# Reading a nanobody interface with thioredoxin

The target is a thioredoxin from Bacillales: MQEYVELTELLTDIEGHPLSLLFIKTANCGVCDVTYVRTVELLKQYPQVKSMVASMEKMPNLSGEFLVFTAPAILLFMDGKEVFRQARFVSFDKLENVLKLTVDAT

The starting binder is a nanobody (VHH): QVQLQESGGGLVQPGGSLRLSCAASGFTFSGAAMSWVRQAPGEGREWVSDISYNGKLKFYADSVKGRFTIARDNVKNTLYLLMDSLKSDDTAVYYCARIKHGIGEGDLDELDHWGQGTQVTVSS

Co-folded model of the target and the binder:
């Protein structure tokens, strides 16, 4: 995943891609690390999706922009607009289903 | 002010069909994801279906998958639930609701506005 530390650059790339996924993490979060690795592996099957990662401590305005207050969080965007999110507990069955439907809809 | 008004409920026999409508006003309907939720007598609220703002993503609870279809008309600002092959277990008050962020598939905490509900009764 491409890492972002500037909100303006992140928002520009979300709007600039037909499909994008934002992974939000925090420091010292073992669940974030495990979830990240599984998400990267899943996204190998969906190269159409722009994959992005940001950390709450490196981008302090991230939480206020997306209204995300827990990590890990996964947000999916279609044409720059949020269509799906999971926070705290990520179901990879639901995430894979959404990715399939989103790719088929583009 | 956000308003959601359901209609189209009623009494139907098992195996029958109904179409529910939800008229939306007071917000940009075409920019919002929408949900159907039901509540049977004496039960908690049960998520039924979600639809994305553009109608391209549709999700269903396992209990209704293959029998119910969610749809929307962004010109008429109306949300629909087409219910086929109805069972007695489908008897409930059906609510339409607005999703405040992206679809969470059954996350009722993501619902910020609710309609008044329409009664669906499946009985022989």
């Amino acid at each position: 995943m491409q890492e972002y530390v500037e909100l303006t650059e992140l928002l520009t790339d979300i709007e600039g891609h037909p499909l994008s996924l934002l992974f939000i993490k925090t420091a010292n979060c073992g669940v974030c690390d495990v979830t990240y690795v599984r998400t990267v592996e899943l996204l190998k099957q969906y190269p159409q999706v722009k994959s992005m990662v940001a950390s709450m401590e490196k981008m302090p305005n991230l939480s206020g922009e997306f209204l995300v207050f827990t990590a890990p969080a996964i947000l999916l965007f279609m044409d720059g607009k949020e269509v799906f999110r999971q926070a705290r507990f990520v179901s990879f069955d639901k995430l894979e289903n959404v990715l399939k439907l989103t790719v088929d809809a583009t | 002010q956000v308003q959601l008004q359901e209609s189209g409920g009623g009494l139907v026999q098992p195996g029958g069909s109904l179409r529910l409508s939800c008229a939306a006003s007071g917000f940009t309907f075409s920019g919002a994801a929408m949900s159907w939720v039901r509540q049977a007598p004496g039960e908690g609220r049960e998520w039924v279906s979600d639809i994305s703002y553009n109608g391209k993503l549709k999700f269903y609870a396992d209990s209704v998958k293959g029998r119910f279809t969610i749809a929307r008309d962004n010109v008429k600002n109306t949300l629909y639930l087409l219910m086929d092959s109805l069972k007695s277990d489908d008897t409930a008050v059906y609510y339409c609701a607005r999703i405040k962020h992206g679809i969470g598939e059954g996350d009722l905490d993501e619902l910020d506005h609710w309609g008044q509900g329409t009664q669906v009764t499946v009985s022989s």

The target's site combines strand residues Met78 and Lys81 through Arg85, a helical stretch from Lys94 to Ala105, and loop residues Leu67 and Arg88. The nanobody meets it with three loops, CDR1, CDR2 and CDR3. Numbering is sequential along each chain and follows no antibody scheme.

All structures and outcomes here are computed predictions, with nothing measured in an assay. Each variant is made from, and compared with, the best design so far, called the incumbent.

## CDR3 and its neighbours along the strand

Q: How do Y53Q and I103E together affect the bound state?

A: It is predicted to be greatly destabilised. In the incumbent, binder Tyr53 rests against target Lys81 and Val83, while binder Ile103 forms backbone-to-backbone hydrogen bonds with target Val83 and Arg85. The variant cannot be placed reliably. Losing the aromatic ring, adding a charge beside the strand, or both could be responsible.

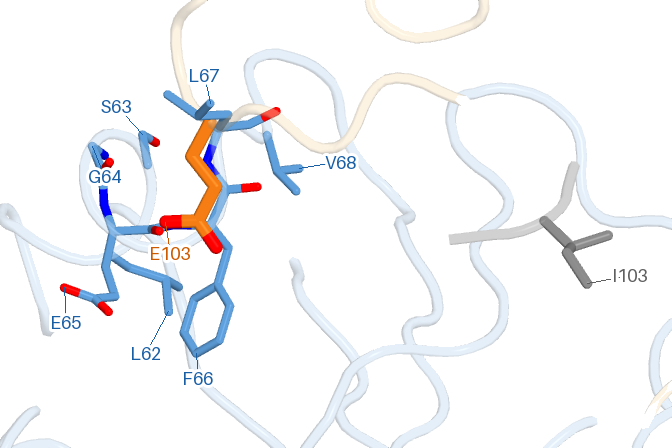
I103E overlaid on the incumbent's pose near target Phe66, Leu67 and Val68, with the old side chain gray, the new one orange and the target's residues blue. Only one of the repeated predictions is pictured each time, with dashes for its possible hydrogen bonds; a bond that most other predictions lack is treated as absent in the text.

Q: Is binding preserved, improved or reduced following I103F and E105Q?

A: Predicted binding is reduced. Binder Ile103 normally pairs with the strand, and binder Glu105 lies against target Lys94, hydrogen bonding to it through the backbone. With a bulkier ring at 103 and no charge at 105, the pose becomes uncertain, and the two effects cannot be separated.

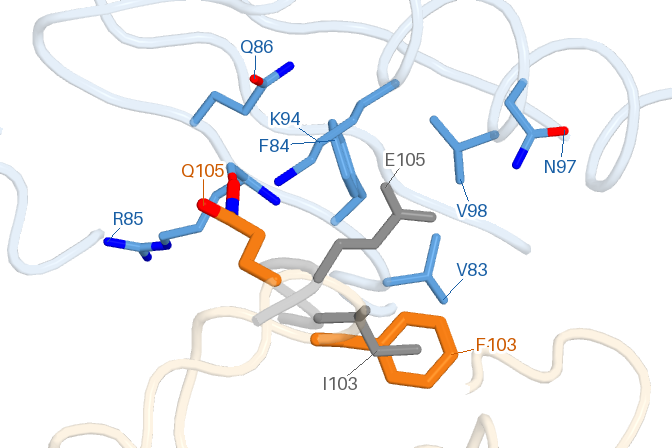
I103F and E105Q, with target Val83, Phe84, Arg85 and Lys94.

Q: Is the H101D variant better, worse or the same as the incumbent?

A: Far worse, by prediction. Binder His101 sits against target Leu67 and Arg85, and the aspartate version finds no convincing pose. An acid might seem a natural partner for arginine, but this short, charged side chain probably cannot replace a ring lying against leucine.

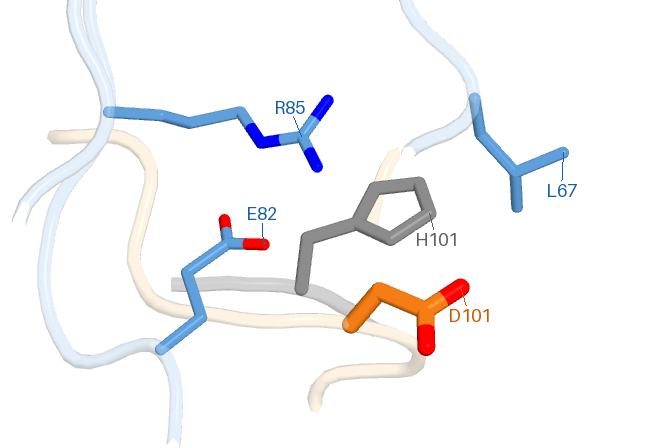
H101D, with target Leu67, Glu82 and Arg85.

Q: What does G102M do to the bound state?

A: It strongly destabilises the modelled complex. Binder Gly102 makes a backbone hydrogen bond to target Glu82, whereas methionine leaves no dependable arrangement to inspect. Glycine takes little room and permits unusual backbone angles, and either property may matter this close to the strand.

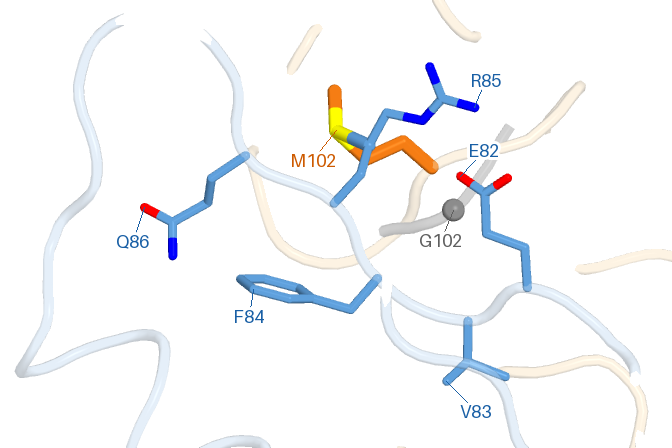
G102M beside target Glu82 through Gln86.

## CDR1 at target Lys81

Q: Does G31E preserve, improve or reduce binding?

A: Predicted binding is roughly preserved, and the starting design remains the incumbent. Binder residue 31 makes a backbone hydrogen bond to target Lys81 as either glycine or glutamate. That bond needs no particular side chain, which may explain the tolerance.

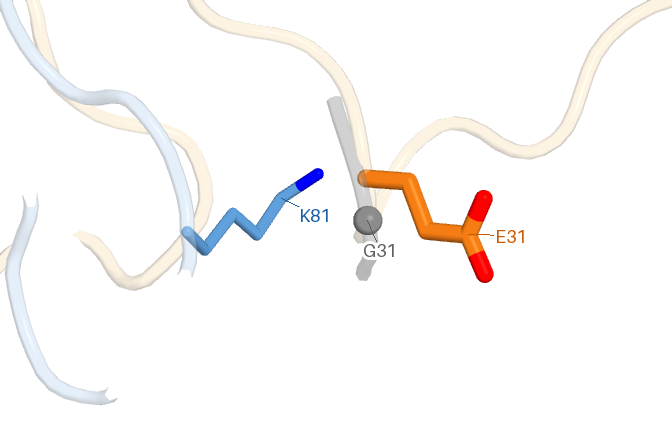
G31E beside target Lys81.

## CDR2 against the helix

Q: How does a variant with N54F and F59Y compare with the incumbent?

A: It is predicted to be far worse. Binder Asn54 only grazes target Met78, while binder Phe59 leans on Val98 and Leu101 of the target's helix. The variant has no trustworthy pose. A large ring at 54 could crowd the interface, or the added hydroxyl at 59 could suit its surroundings poorly.

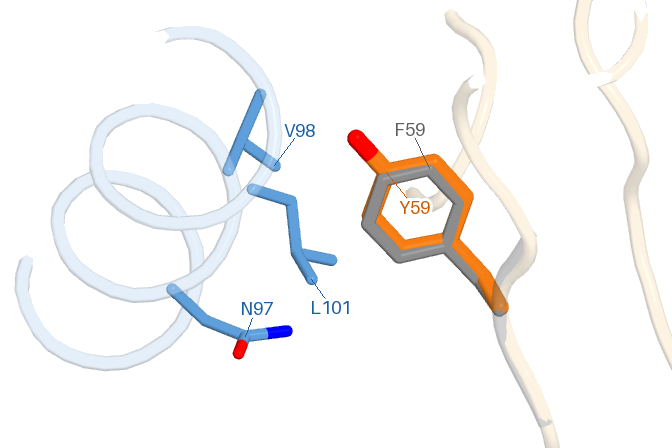
F59Y overlaid on the incumbent's pose, with target Asn97, Val98 and Leu101.

Q: How would you characterise the impact of N54I and L57F on the bound state?

A: The computed complex is greatly destabilised. Binder Asn54 has little contact to lose, but binder Leu57 nestles among target Met78, Val83, Leu101 and Thr102, bridging strand and helix. Phenylalanine may be too large for that spot, although the uncertain pose and the accompanying mutation leave the cause open.

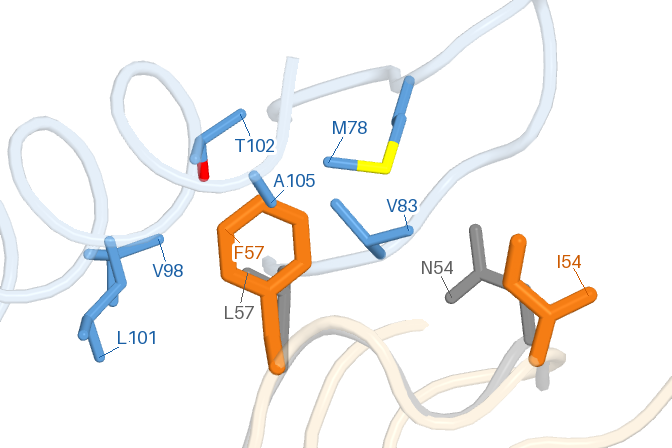
N54I and L57F overlaid on the incumbent's pose, with target Met78, Val83, Leu101 and Thr102.

Q: Is binding preserved, improved or reduced with Y53A and F59L?

A: It is expected to be reduced. The binder gives up one ring against target Lys81 and Val83 and another against target Val98 and Leu101, and no clear pose emerges. Lost packing surface is a plausible cause, but neither mutation is tested alone.

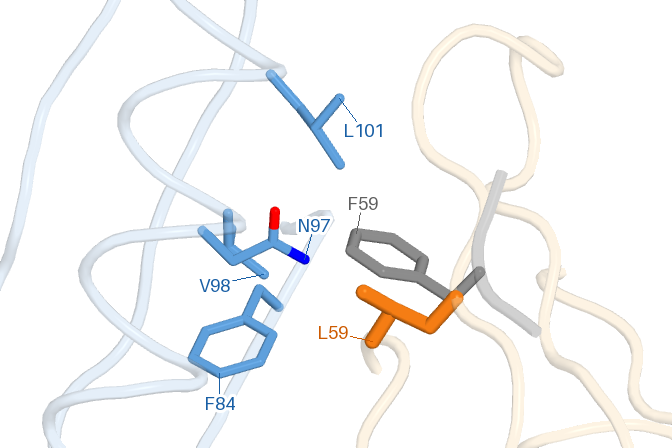
F59L, with target Phe84, Asn97, Val98 and Leu101.

## Around target Leu67 and the strand

Q: Is the variant carrying H101Y and G102W better, worse or the same?

A: Far worse in the prediction. Binder His101's contacts with target Leu67 and Arg85, and binder Gly102's bond to target Glu82, give way to an unresolved pose. Given the G102M result, tryptophan could be enough to explain this, so we learn little about tyrosine at 101.

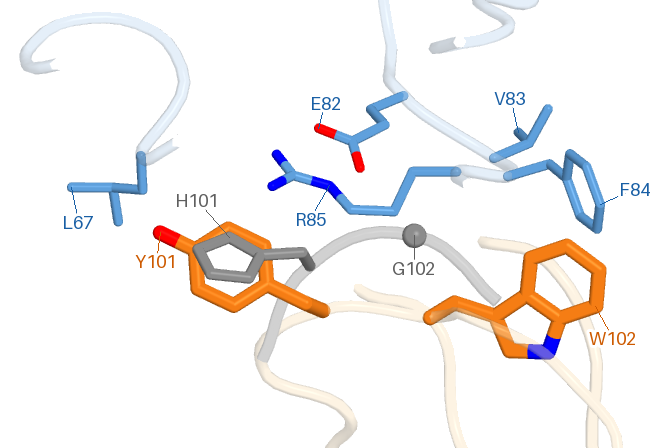
H101Y and G102W, with target Leu67 and Glu82 through Arg85.

Q: How does the bound state respond to G102K?

A: It is predicted to be severely destabilised. Lysine could in principle pair with target Glu82, the hydrogen bond partner of binder Gly102, yet the variant has no reliable placement. A complementary charge apparently cannot make up for glycine's small size or flexibility.

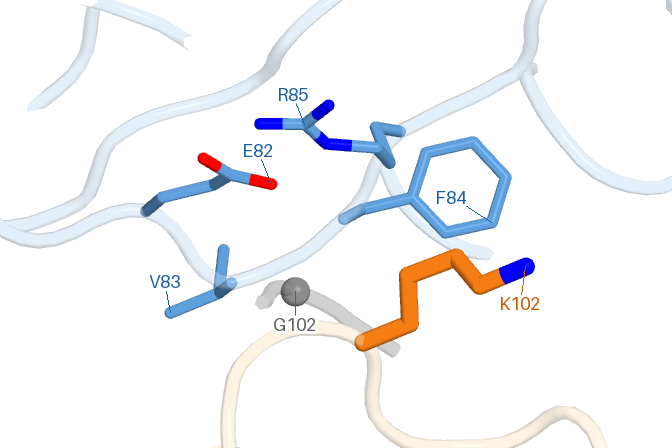
G102K beside target Glu82 through Arg85.

Q: Do G31D and H101F preserve, improve or reduce binding?

A: They improve predicted binding, and this variant becomes the incumbent. Binder Asp31 keeps the backbone bond to target Lys81, and binder Phe101 takes histidine's place against target Leu67 and Arg85. Elsewhere, binder Tyr53 gains a hydrogen bond to the backbone of target Met78, while binder Ile103 loses its backbone bond with target Arg85.

A more hydrophobic ring may better suit leucine and the aliphatic part of arginine. The neutral G31E result makes that reading tempting, but Asp31 could also contribute.

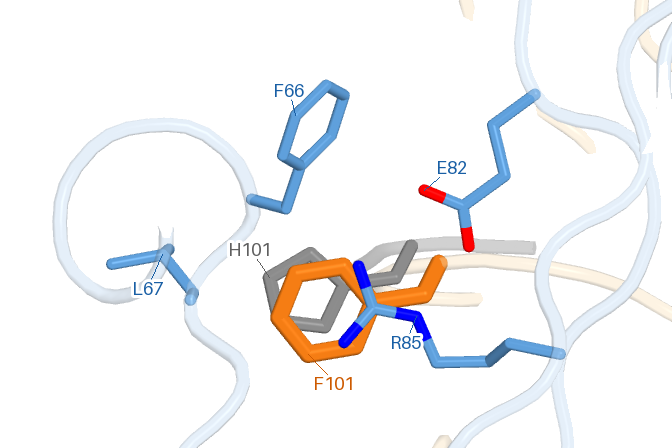
H101F, with target Phe66, Leu67, Glu82 and Arg85.

## Between helix and strand

Q: Are F59T and G104A together better, worse or the same as the incumbent?

A: Far better, by prediction, and both are carried forward. Where binder Phe59 pressed on target Val98 and Leu101, Thr59 only brushes target Asn97 and Leu101. Binder residue 104 trades a faint contact with target Phe84 for one with target Lys94.

The gains appear elsewhere. Binder Lys56 now meets target Met78, and binder Glu105 hydrogen bonds to target Asn97 and lies against target Val98, although binder Gly102 loses its bond to target Glu82. The pair may let the loops settle differently against the helix.

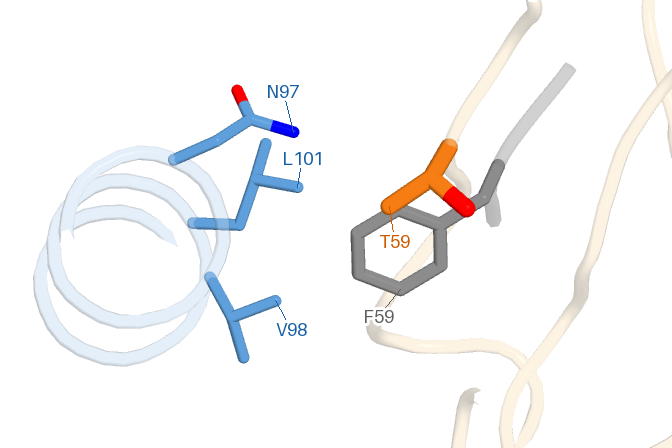
F59T, with target Asn97, Val98 and Leu101.

Q: What is the effect of Y53D and F101W on the bound state?

A: The modelled complex is destabilised, so the incumbent stays. Binder Asp53 forms a salt bridge with target Lys81 in place of tyrosine's packing against target Lys81 and Val83. Binder Trp101 retains the contacts with target Leu67 and Arg85, while binder Lys56 loses target Met78. The salt bridge may not repay the lost packing, though tryptophan's bulk could also be costly.

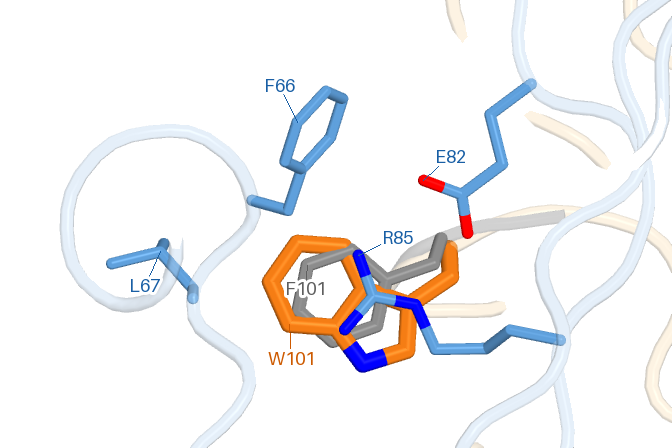
F101W, with target Phe66, Leu67, Glu82 and Arg85.

Q: Following A104T, is binding preserved, improved or reduced?

A: Predicted binding is improved, making this the incumbent. Binder Ala104 just reaches target Lys94, and Thr104 adds light touches on target Phe84 and Arg85. Binder Gly102 and Ile103 regain their backbone bonds with target Glu82 and Arg85 respectively, and binder Asp107 gains a salt bridge with target Arg88. Threonine branches close to the backbone, so it may help by steadying CDR3 in a shape that fits the strand.

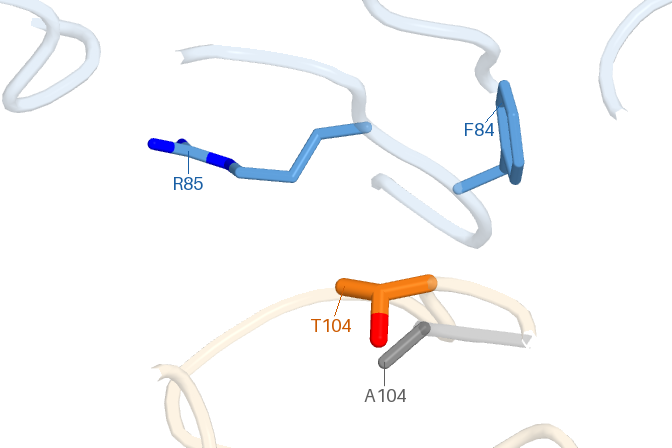
A104T, with target Phe84 and Arg85.

## Target Arg88 and the adjoining strand

Q: Is E110R better, worse or the same for binding the target?

A: It is predicted to be worse. Binder Glu110 forms a salt bridge with target Arg88, whereas Arg110 merely skims target Arg85. The contacts just gained by binder Gly102, Ile103 and Asp107 also disappear. Binder Tyr53 picks up a bond to the backbone of target Met78, and binder Ile103 meets target Val98, but these evidently fall short. A positive charge near the target's arginines probably unsettles the loop.

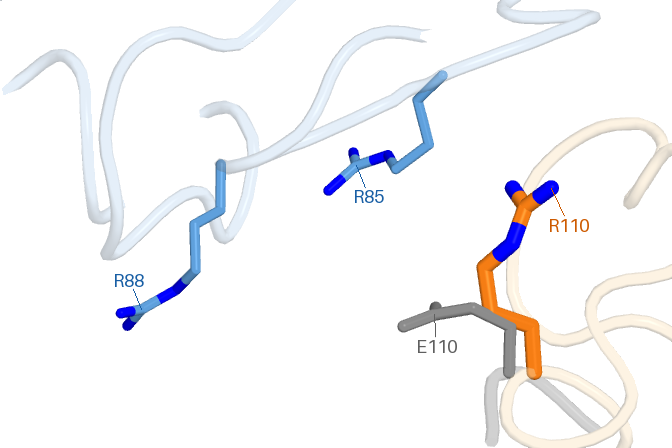
E110R, with target Arg85 and Arg88.

Q: How does Y53E affect the bound state?

A: The computed complex is greatly destabilised. Binder Glu53 still lies against target Lys81 but lacks tyrosine's contact with target Val83. Binder Asp31 also loses its bond to target Lys81, and binder Glu110 its salt bridge with target Arg88. This single mutation suggests that the ring's broad surface helps seat the whole nanobody.

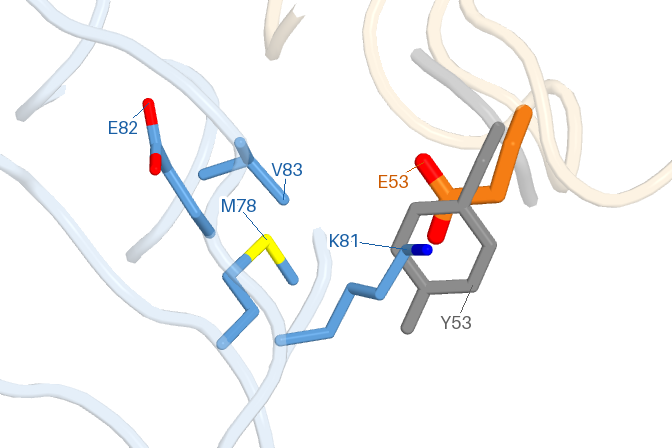
Y53E, with target Met78, Lys81, Glu82 and Val83.

Q: Is binding preserved, improved or reduced after T59V and G102L?

A: Predicted binding is sharply reduced. In the incumbent, binder Thr59 lightly contacts target Asn97 and Leu101, and binder Gly102 bonds to target Glu82. The variant yields no credible pose. Valine is close to threonine in size, so the earlier results make losing glycine the likelier cause, though this pair does not isolate it.

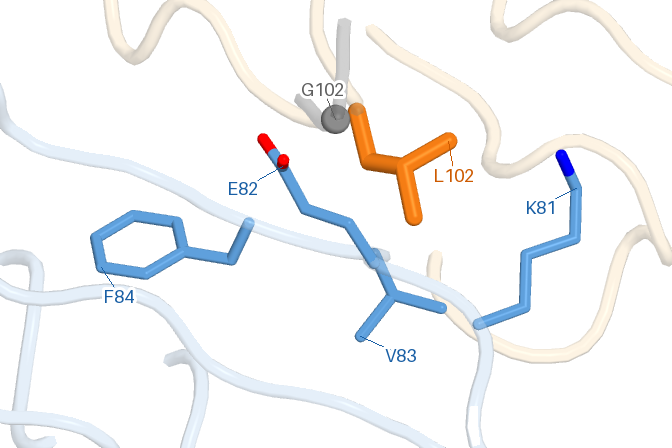
G102L overlaid on the incumbent's pose, with target Lys81 through Phe84.

## The whole interface

The best design overall carries G31D, F59T, H101F and G104T, the last by way of alanine. It is predicted to bind far better than the start, with a confidently modelled interface.

Its sequence is: QVQLQESGGGLVQPGGSLRLSCAASGFTFSDAAMSWVRQAPGEGREWVSDISYNGKLKTYADSVKGRFTIARDNVKNTLYLLMDSLKSDDTAVYYCARIKFGITEGDLDELDHWGQGTQVTVSS

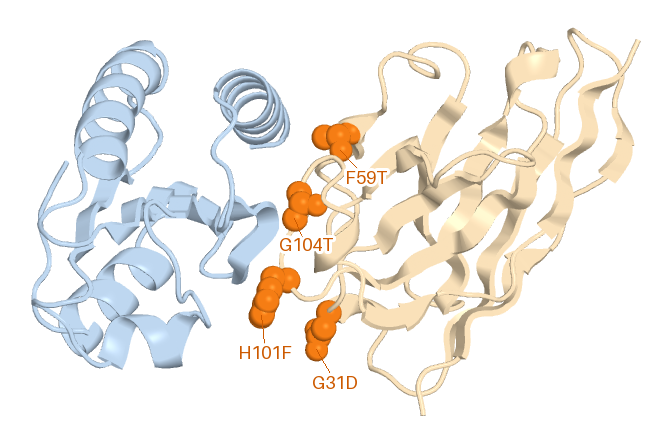
The final complex, with the target pale blue, the binder pale orange and the side chains that differ from the start as orange spheres.

What does this thioredoxin want from a binder? The predictions favour a CDR3 whose backbone runs along the target's strand, with binder Gly102 bonding to target Glu82 and binder Ile103 to target Val83 and Arg85. Flanking these, they favour phenylalanine at 101 against target Leu67 and Arg85, and threonine at 104. Acidic side chains suit the positions beyond, where binder Glu105 meets the helix and binder Asp107 and Glu110 pair with target Arg88.

In CDR2, the favoured design keeps aromatic Tyr53 against target Lys81 and Val83, hydrophobic Leu57 between strand and helix, and Lys56 against target Met78. The binder's small Thr59, like its Phe101 and Asp31, is supported only as part of a pair. Binder position 31 bonds through the backbone and tolerates glycine or an acid.

The clearest things to avoid in the binder, according to these predictions, are a large side chain at 102, an acid at 53 or 101, and a positive charge at 110.